Q: The target is the bacterial bifunctional 3-phenylpropionate/cinnamic acid dioxygenase ferredoxin subunit.

Target sequence: MLRACTVDELPPGESVRIAGPEPIAVFNADGELYAIGDTCSHQDASLADGWLEGCFVECPLHAALFDLRTGLPSCLPAKEAVRTYEVRVEAGVIYVLAEAAGRAEDAA

Starting nanobody, numbered sequentially along the chain: QLQLVESGGGLVQAGGSLRLSCTASGSTSKEGWFRQGPGKEREFVAYINVKNGRTYYADSVKGRFTISRDNAKNTLYLQMNSLKSEDTAVYYCAAQEKGTTEPPVWGKGTRVTVSS

Backbone model:
């Protein structure tokens, strides 16, 4: 389980990046927390830096719009899906489950 | 209500430079420059994450344009060097208000014309 930040550090409309070999972007979209793979395959942009509108984030380089619920790109040009991760809040701290096993929810 | 005011557009010869400014009336989290050329779709130019300072550029402007901001003046800049005729467009600043997922607010735009 990876620590992202406290709930107070991630108010609605904000995002944070968990660094690592597979970085993870965590978003607060209108009070709901989502975690997806941070790397837009288009030029290695960080999705945590992107425009957050509702349940979608637009890559800062403007090539891809990702659905936070599914990790699937929703417009052209088509890009590979990003992984989704389970988010848990314990004692006011946001955690992400980055388990390697059982990644059946990541459809390509 | 967040309001954005652009300035700095004008007529410039190819190879020349211009600096665009955009002053925001409130706190922003993300800011960008976009442009729309004659008969074309609006396209991304440059982008800055206000929180962490990271910047991104369209391939067509990398090495020629620089996005920056003056936090004390709450003002976003676009320094445009080595201008080409292809850079002729109305340039828009856009910003997302801090703490919201509402769509970005857009300025009225400022016209840049690059002549040979």

A: All structures and outcomes here come from computer predictions of the interface, not from measurements.

Q: What does Tyr56Ile do to the starting binder?

A: Predicted affinity falls sharply. Binder Tyr56 rests against target Ala45, Asp49, Pro60 and Leu61, and hydrogen-bonds to Asp49 and the Ser46 backbone. Isoleucine has neither the ring nor the hydroxyl, which may be why no reliable bound arrangement emerges. The starting design stays as the baseline.

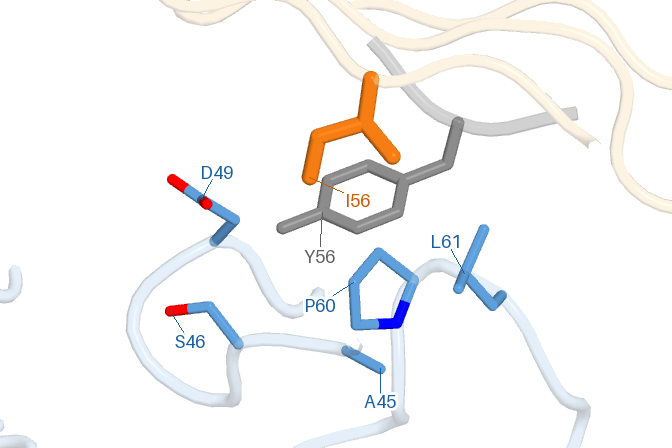
Tyr56Ile is shown with the old side chain in gray, the new one in orange, and target Ala45, Ser46, Asp49, Pro60 and Leu61 in blue. Here and below, any dashes link polar atoms that lie close in one sampled model; only those that persist from model to model count as bonds in the text.

Q: How does Gly32Ala fare?

A: It is predicted to improve binding and becomes the baseline. Glycine only grazes target Trp51, whereas alanine settles against it, although binder Phe34 loses its own contact there. A methyl group seems small enough to fit beside the ring.

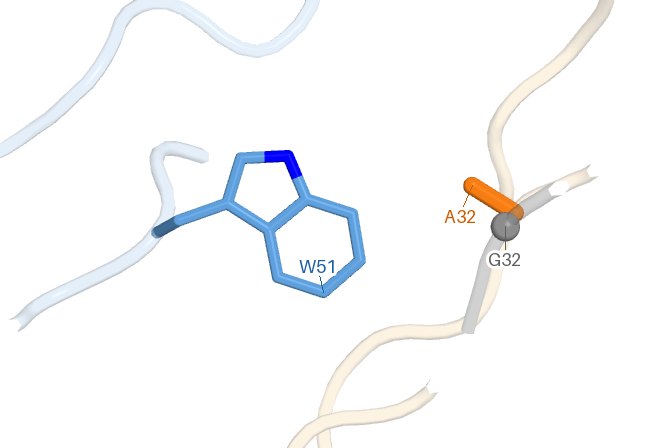
Gly32Ala appears beside target Trp51.

Q: And Tyr47Phe?

A: Predicted affinity rises, and the replacement is kept. Removing the hydroxyl costs a hydrogen bond to the target's Asp49 backbone, but the ring still lies against Asp49, Trp51 and Pro60. Binder Lys30 trades packing for a hydrogen bond to the backbone of target Gly50, and binder Thr101 gains one to that of target Gly54. These adjustments may outweigh the loss.

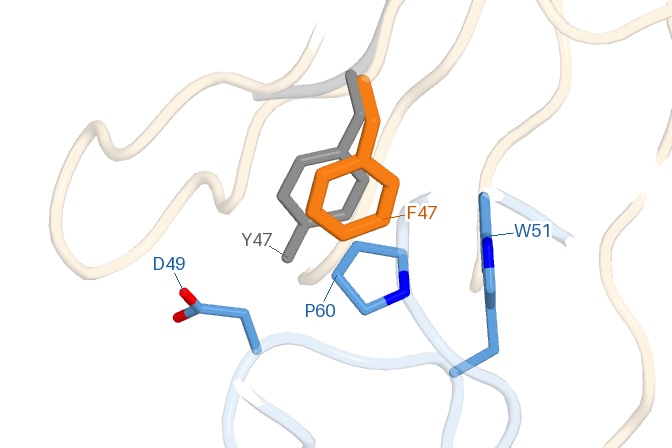
Tyr47Phe is drawn with target Asp49, Trp51 and Pro60.

Q: What about Lys30Tyr together with Phe47Tyr?

A: The pair is much less likely to bind, by the model, and is dropped. In the baseline, binder Lys30 and Phe47 both meet target Asp49 and Trp51, but the variant cannot be placed with confidence. Since earlier designs dock with Tyr47, suspicion falls on the bulky ring at 30, though this round does not isolate it.

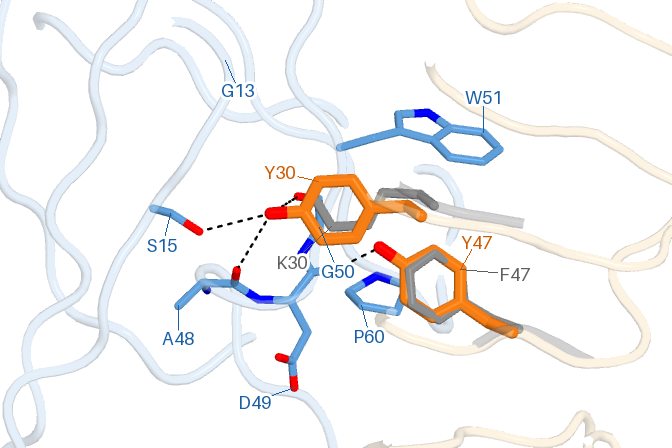
Lys30Tyr and Phe47Tyr are shown with target residues including Asp49, Gly50, Trp51 and Pro60.

Q: What happens with Thr100Ile?

A: Predicted affinity is lower, so threonine stays. It only brushes target Gly13 and Leu52, and isoleucine brushes just Leu52. Next door, however, binder Thr101 loses its contact with target Ala29 and its hydrogen bond to the Gly54 backbone, suggesting that the replacement shifts the loop.

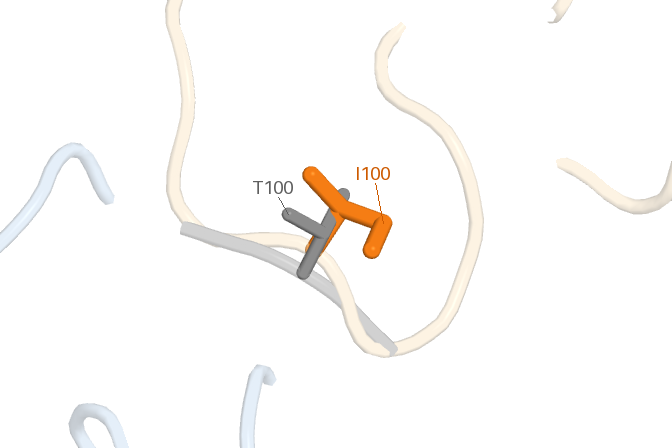
Thr100Ile is shown with no target residue near enough to draw.

Q: How about Gln96Phe with Gly99Phe?

A: They are predicted to impair binding severely, and neither is kept. Binder Gln96 lies against target Trp51 and hydrogen-bonds to the Leu52 backbone, while binder Gly99 skims target Pro12 and Gly13. The variant has no dependable placement. Lost hydrogen bonding, added bulk or reduced loop flexibility could each contribute.

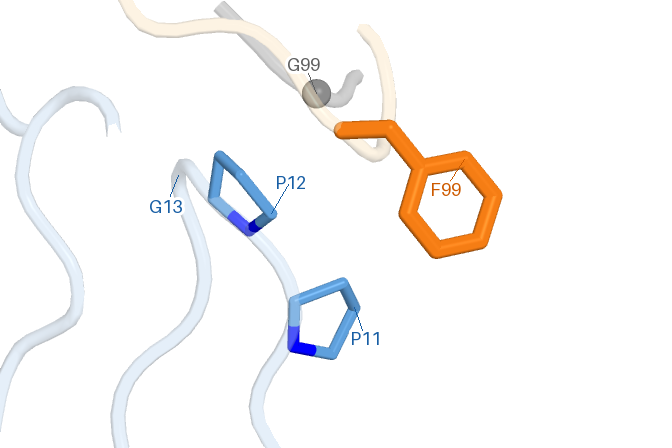
Gly99Phe appears with target Pro11, Pro12 and Gly13.

Q: And Gln96Tyr alone?

A: Predicted affinity is far lower, again without a trustworthy complex, so glutamine remains. Its slim amide can reach the target's Leu52 backbone while lying beside Trp51, a fit that an aromatic ring probably cannot reproduce, even with a hydroxyl.

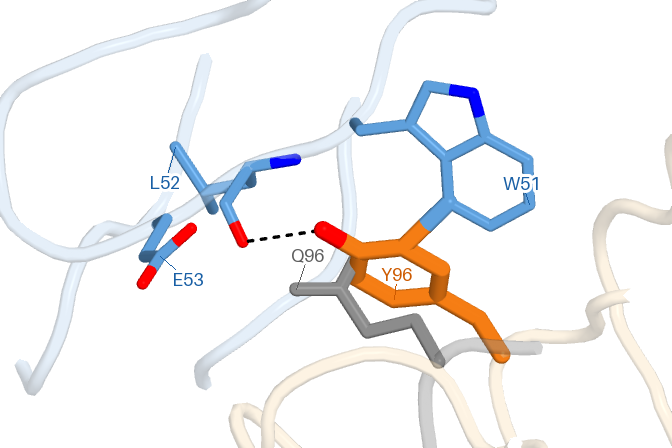
Gln96Tyr is drawn with target Trp51, Leu52 and Glu53.

Q: What comes of Ala32Gly with Pro104Arg?

A: Predicted affinity is higher, making this the baseline. Binder Pro104 simply rests against target Trp51 and Glu53. Arginine keeps the Trp51 contact, adds a backbone hydrogen bond to Glu53, and forms salt bridges with Glu53 and Glu58. Meanwhile, binder position 32 mostly withdraws from Trp51 and binder Phe34 returns to it. Positive charge beside acidic residues is a plausible reason for the gain, but the two replacements arrive together.

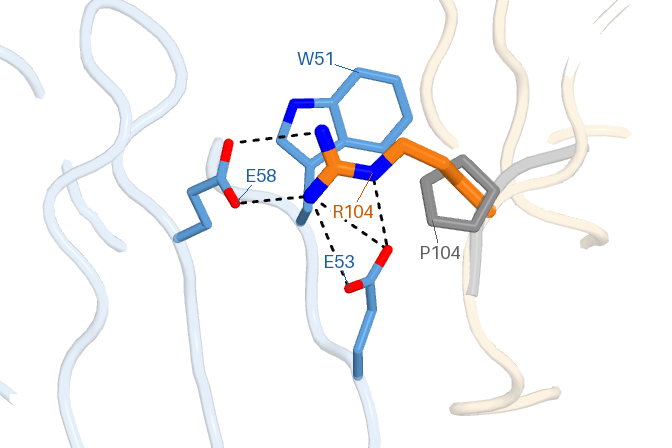
Pro104Arg is shown with target Trp51, Glu53 and Glu58.

Q: What does Arg104Ala do?

A: Predicted affinity falls, so arginine stays. Alanine still touches target Trp51 but loses the hydrogen bond and the salt bridges to the glutamates. This single replacement shows that the arginine side chain contributes, probably through its reach and charge.

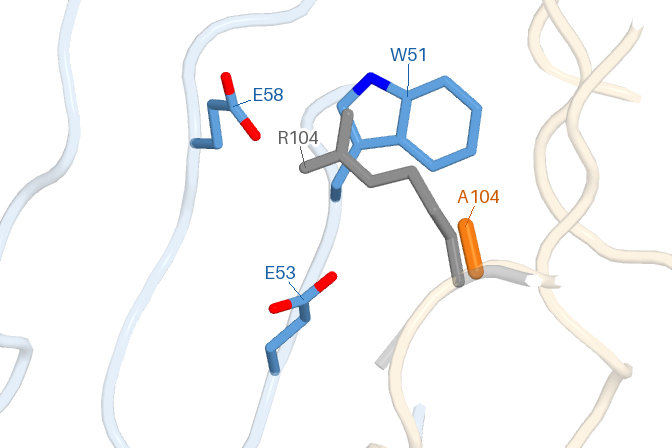
Arg104Ala appears with target Trp51, Glu53 and Glu58.

Q: How do Ala95Gly and Thr101Leu fare together?

A: By the model, this variant is less likely to bind, and it is set aside. Binder position 95 hardly meets target Trp51 either way. At binder position 101, leucine keeps the backbone hydrogen bond with target Gly54 but loses threonine's hydrogen bond to Asp30 and its contact with Glu53. The missing hydroxyl may matter, though a cost from glycine cannot be excluded.

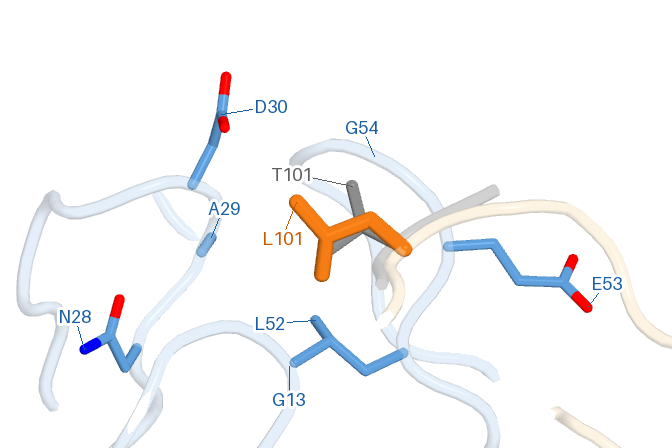
Thr101Leu is drawn with target residues including Ala29, Asp30, Leu52, Glu53 and Gly54.

Q: What about Glu31Asp with Arg104Pro?

A: The combination is predicted to impair binding, and the baseline holds. Either acid at binder position 31 only grazes target Trp51, while proline gives up the salt bridges to target Glu53 and Glu58. Binder Phe47 and Thr101 also lose contact with target Asp49 and Gly54, respectively. New hydrogen bonds from binder Lys30 to target Ser15 and the Ala48 backbone apparently do not compensate.

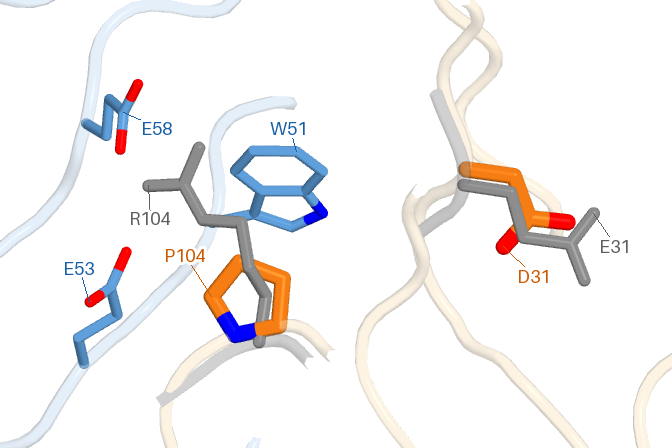
Arg104Pro and Glu31Asp are shown with target Trp51, Glu53 and Glu58.

Q: And Ala95Arg?

A: Predicted affinity is essentially unchanged, and alanine is retained. Both side chains make only glancing contact with target Trp51. The arginine finds no salt bridge to the target, which suggests that added positive charge needs a partner within reach.

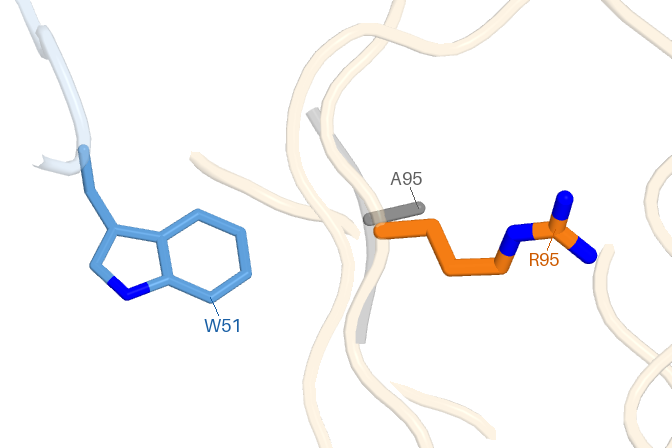
Ala95Arg appears beside target Trp51.

Q: What happens with Tyr56Arg and Ala95Asp?

A: Predicted affinity drops steeply, so both are discarded. No convincing complex forms. Arginine could in principle pair with target Asp49, but it may not replace the tyrosine's fit against Ala45 and Pro60 or its hydrogen bond to Ser46. The aspartate also introduces a charge near target Trp51, so the blame cannot be assigned.

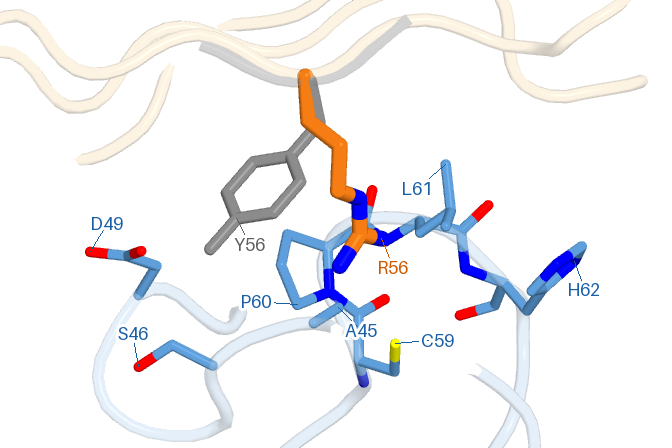
Tyr56Arg, with the variant laid onto the earlier design's pose, is shown with target residues including Ala45, Ser46, Asp49 and Pro60.

Q: How does the round with Asn52Gln and Pro103Ser go?

A: Predicted affinity is lower, and neither carries forward. Binder Asn52 hydrogen-bonds to target Asp49, whereas the longer glutamine finds no lasting contact. Binder position 103 stays at the fringe of target Glu53. The lost bond may be responsible, but removing proline could also loosen the loop.

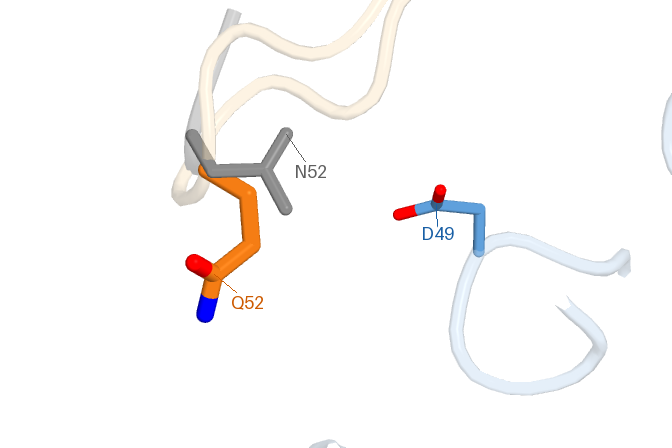
Asn52Gln is drawn with target Asp49.

Q: What does Gly32Leu do?

A: It makes the design far less likely to bind, by the model, so glycine stays. Leucine gains real contact with target Trp51, but binder Phe34 loses that contact, and binder Thr101 no longer packs against target Ala29 and Gly54. Given the earlier benefit of alanine, this space seems to admit a methyl group but not a large branched chain.

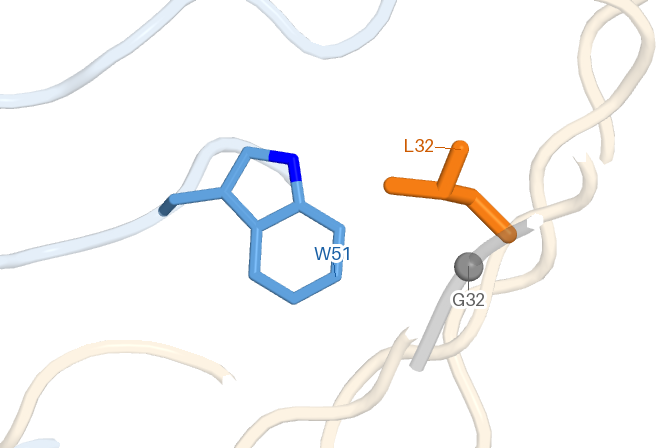
Gly32Leu is shown beside target Trp51.

Q: And Asn49Asp with Gly99Pro?

A: Predicted affinity falls a long way, and the baseline is unchanged. Binder Asn49 hydrogen-bonds to the target's Asp49, and the replacement puts two negative charges close together instead. Proline at binder position 99 only skims target Pro12. Repulsion is the natural inference, although proline may also strain its loop.

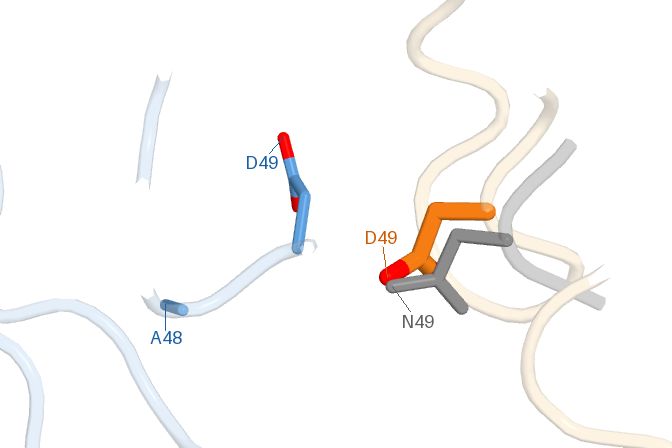
Binder Asn49Asp appears with target Ala48 and Asp49.

Q: What about Asn49Tyr with Tyr56Phe?

A: These are predicted to impair binding greatly and are not kept. Binder Tyr49 leans on target Asp49 but hydrogen-bonds to the Ala48 backbone instead. Binder Phe56 loses the tyrosine's contacts and meets only target Leu61. Binder Asn52 also loses its hydrogen bond to target Asp49, and binder Arg54 its packing there. Although binder Lys30 gains a bond to that residue's backbone, the pair seems to dismantle much of the network around its carboxylate.

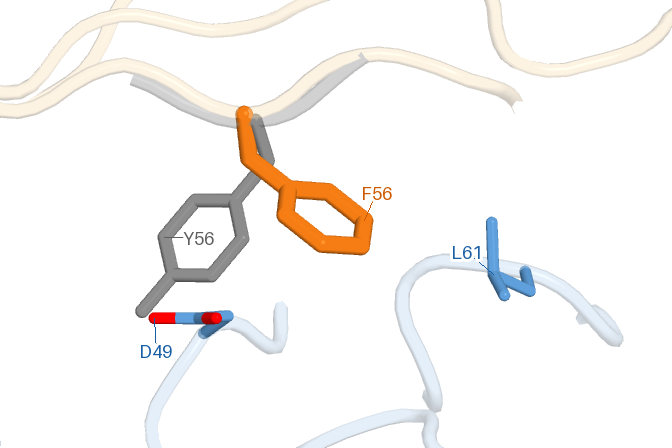
Tyr56Phe, with the old binder laid onto the new pose, is shown with target Asp49 and Leu61.

Q: How do Thr101Ser and Arg104Ala fare?

A: Predicted affinity is much lower, so the baseline stands. Serine keeps the hydrogen bonds to target Asp30 and Gly54 but packs only against Leu52, and alanine again forfeits the salt bridges. Binder Gln96 and Pro103 gain contact with target Leu52 and Glu53, respectively. The drop exceeds that for Arg104Ala alone, suggesting that threonine's methyl group provides useful packing.

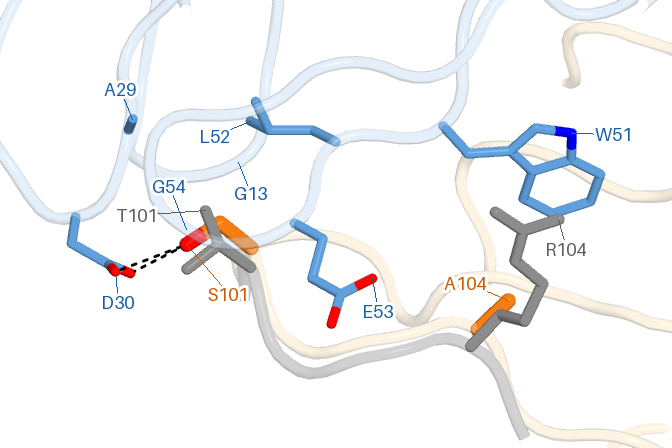
Thr101Ser and Arg104Ala are drawn with target residues including Asp30, Trp51, Leu52, Glu53 and Gly54.

Q: And Lys51Ile with Arg104Pro?

A: Predicted affinity falls, and both are dropped. Binder Lys51 forms a salt bridge with target Glu14, whereas isoleucine makes no consistent contact. Proline at 104 keeps only the contact with target Trp51. Charge pairing disappears at both sites, and this round cannot separate their shares.

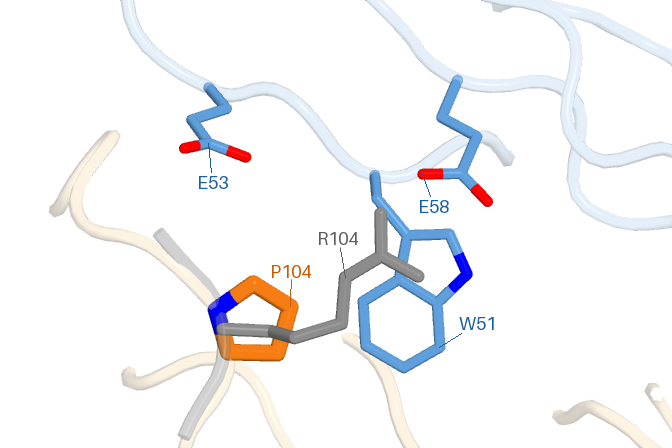
Arg104Pro is shown with target Trp51, Glu53 and Glu58.

Q: Which design comes out best overall?

A: The baseline carrying Tyr47Phe and Pro104Arg does, with a confidently modelled interface and far higher predicted affinity than the start.

Its sequence: QLQLVESGGGLVQAGGSLRLSCTASGSTSKEGWFRQGPGKEREFVAFINVKNGRTYYADSVKGRFTISRDNAKNTLYLQMNSLKSEDTAVYYCAAQEKGTTEPRVWGKGTRVTVSS

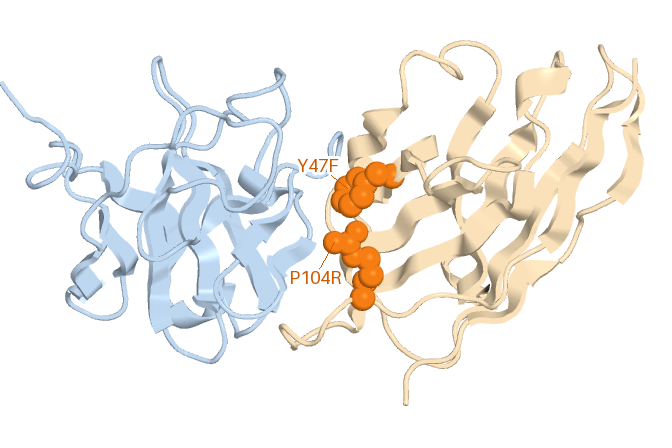
The whole final complex is shown with the target in pale blue, the binder in pale orange, and the Tyr47Phe and Pro104Arg side chains as orange spheres.

Q: What does this target want from a binder?

A: The predictions favor a binder built around target Asp49 and Trp51. The aspartate takes hydrogen bonds from binder Asn49, Asn52 and Tyr56, plus a salt bridge from Arg54. The tryptophan is lined by binder Lys30, Phe34, Phe47, Gln96 and Arg104, with phenylalanine preferred over tyrosine at 47.

Around that core, they favor partners for the target's other acidic residues: arginine at binder position 104 for Glu53 and Glu58, and, on evidence from paired replacements, lysine at 51 for Glu14 and threonine at 101 for Asp30.

They also favor keeping binder position 32 small, and avoiding an aromatic ring at 96 or isoleucine at 56 or 100. Less directly, they argue against a negative charge at binder position 49, a longer amide at 52 and tyrosine at 30.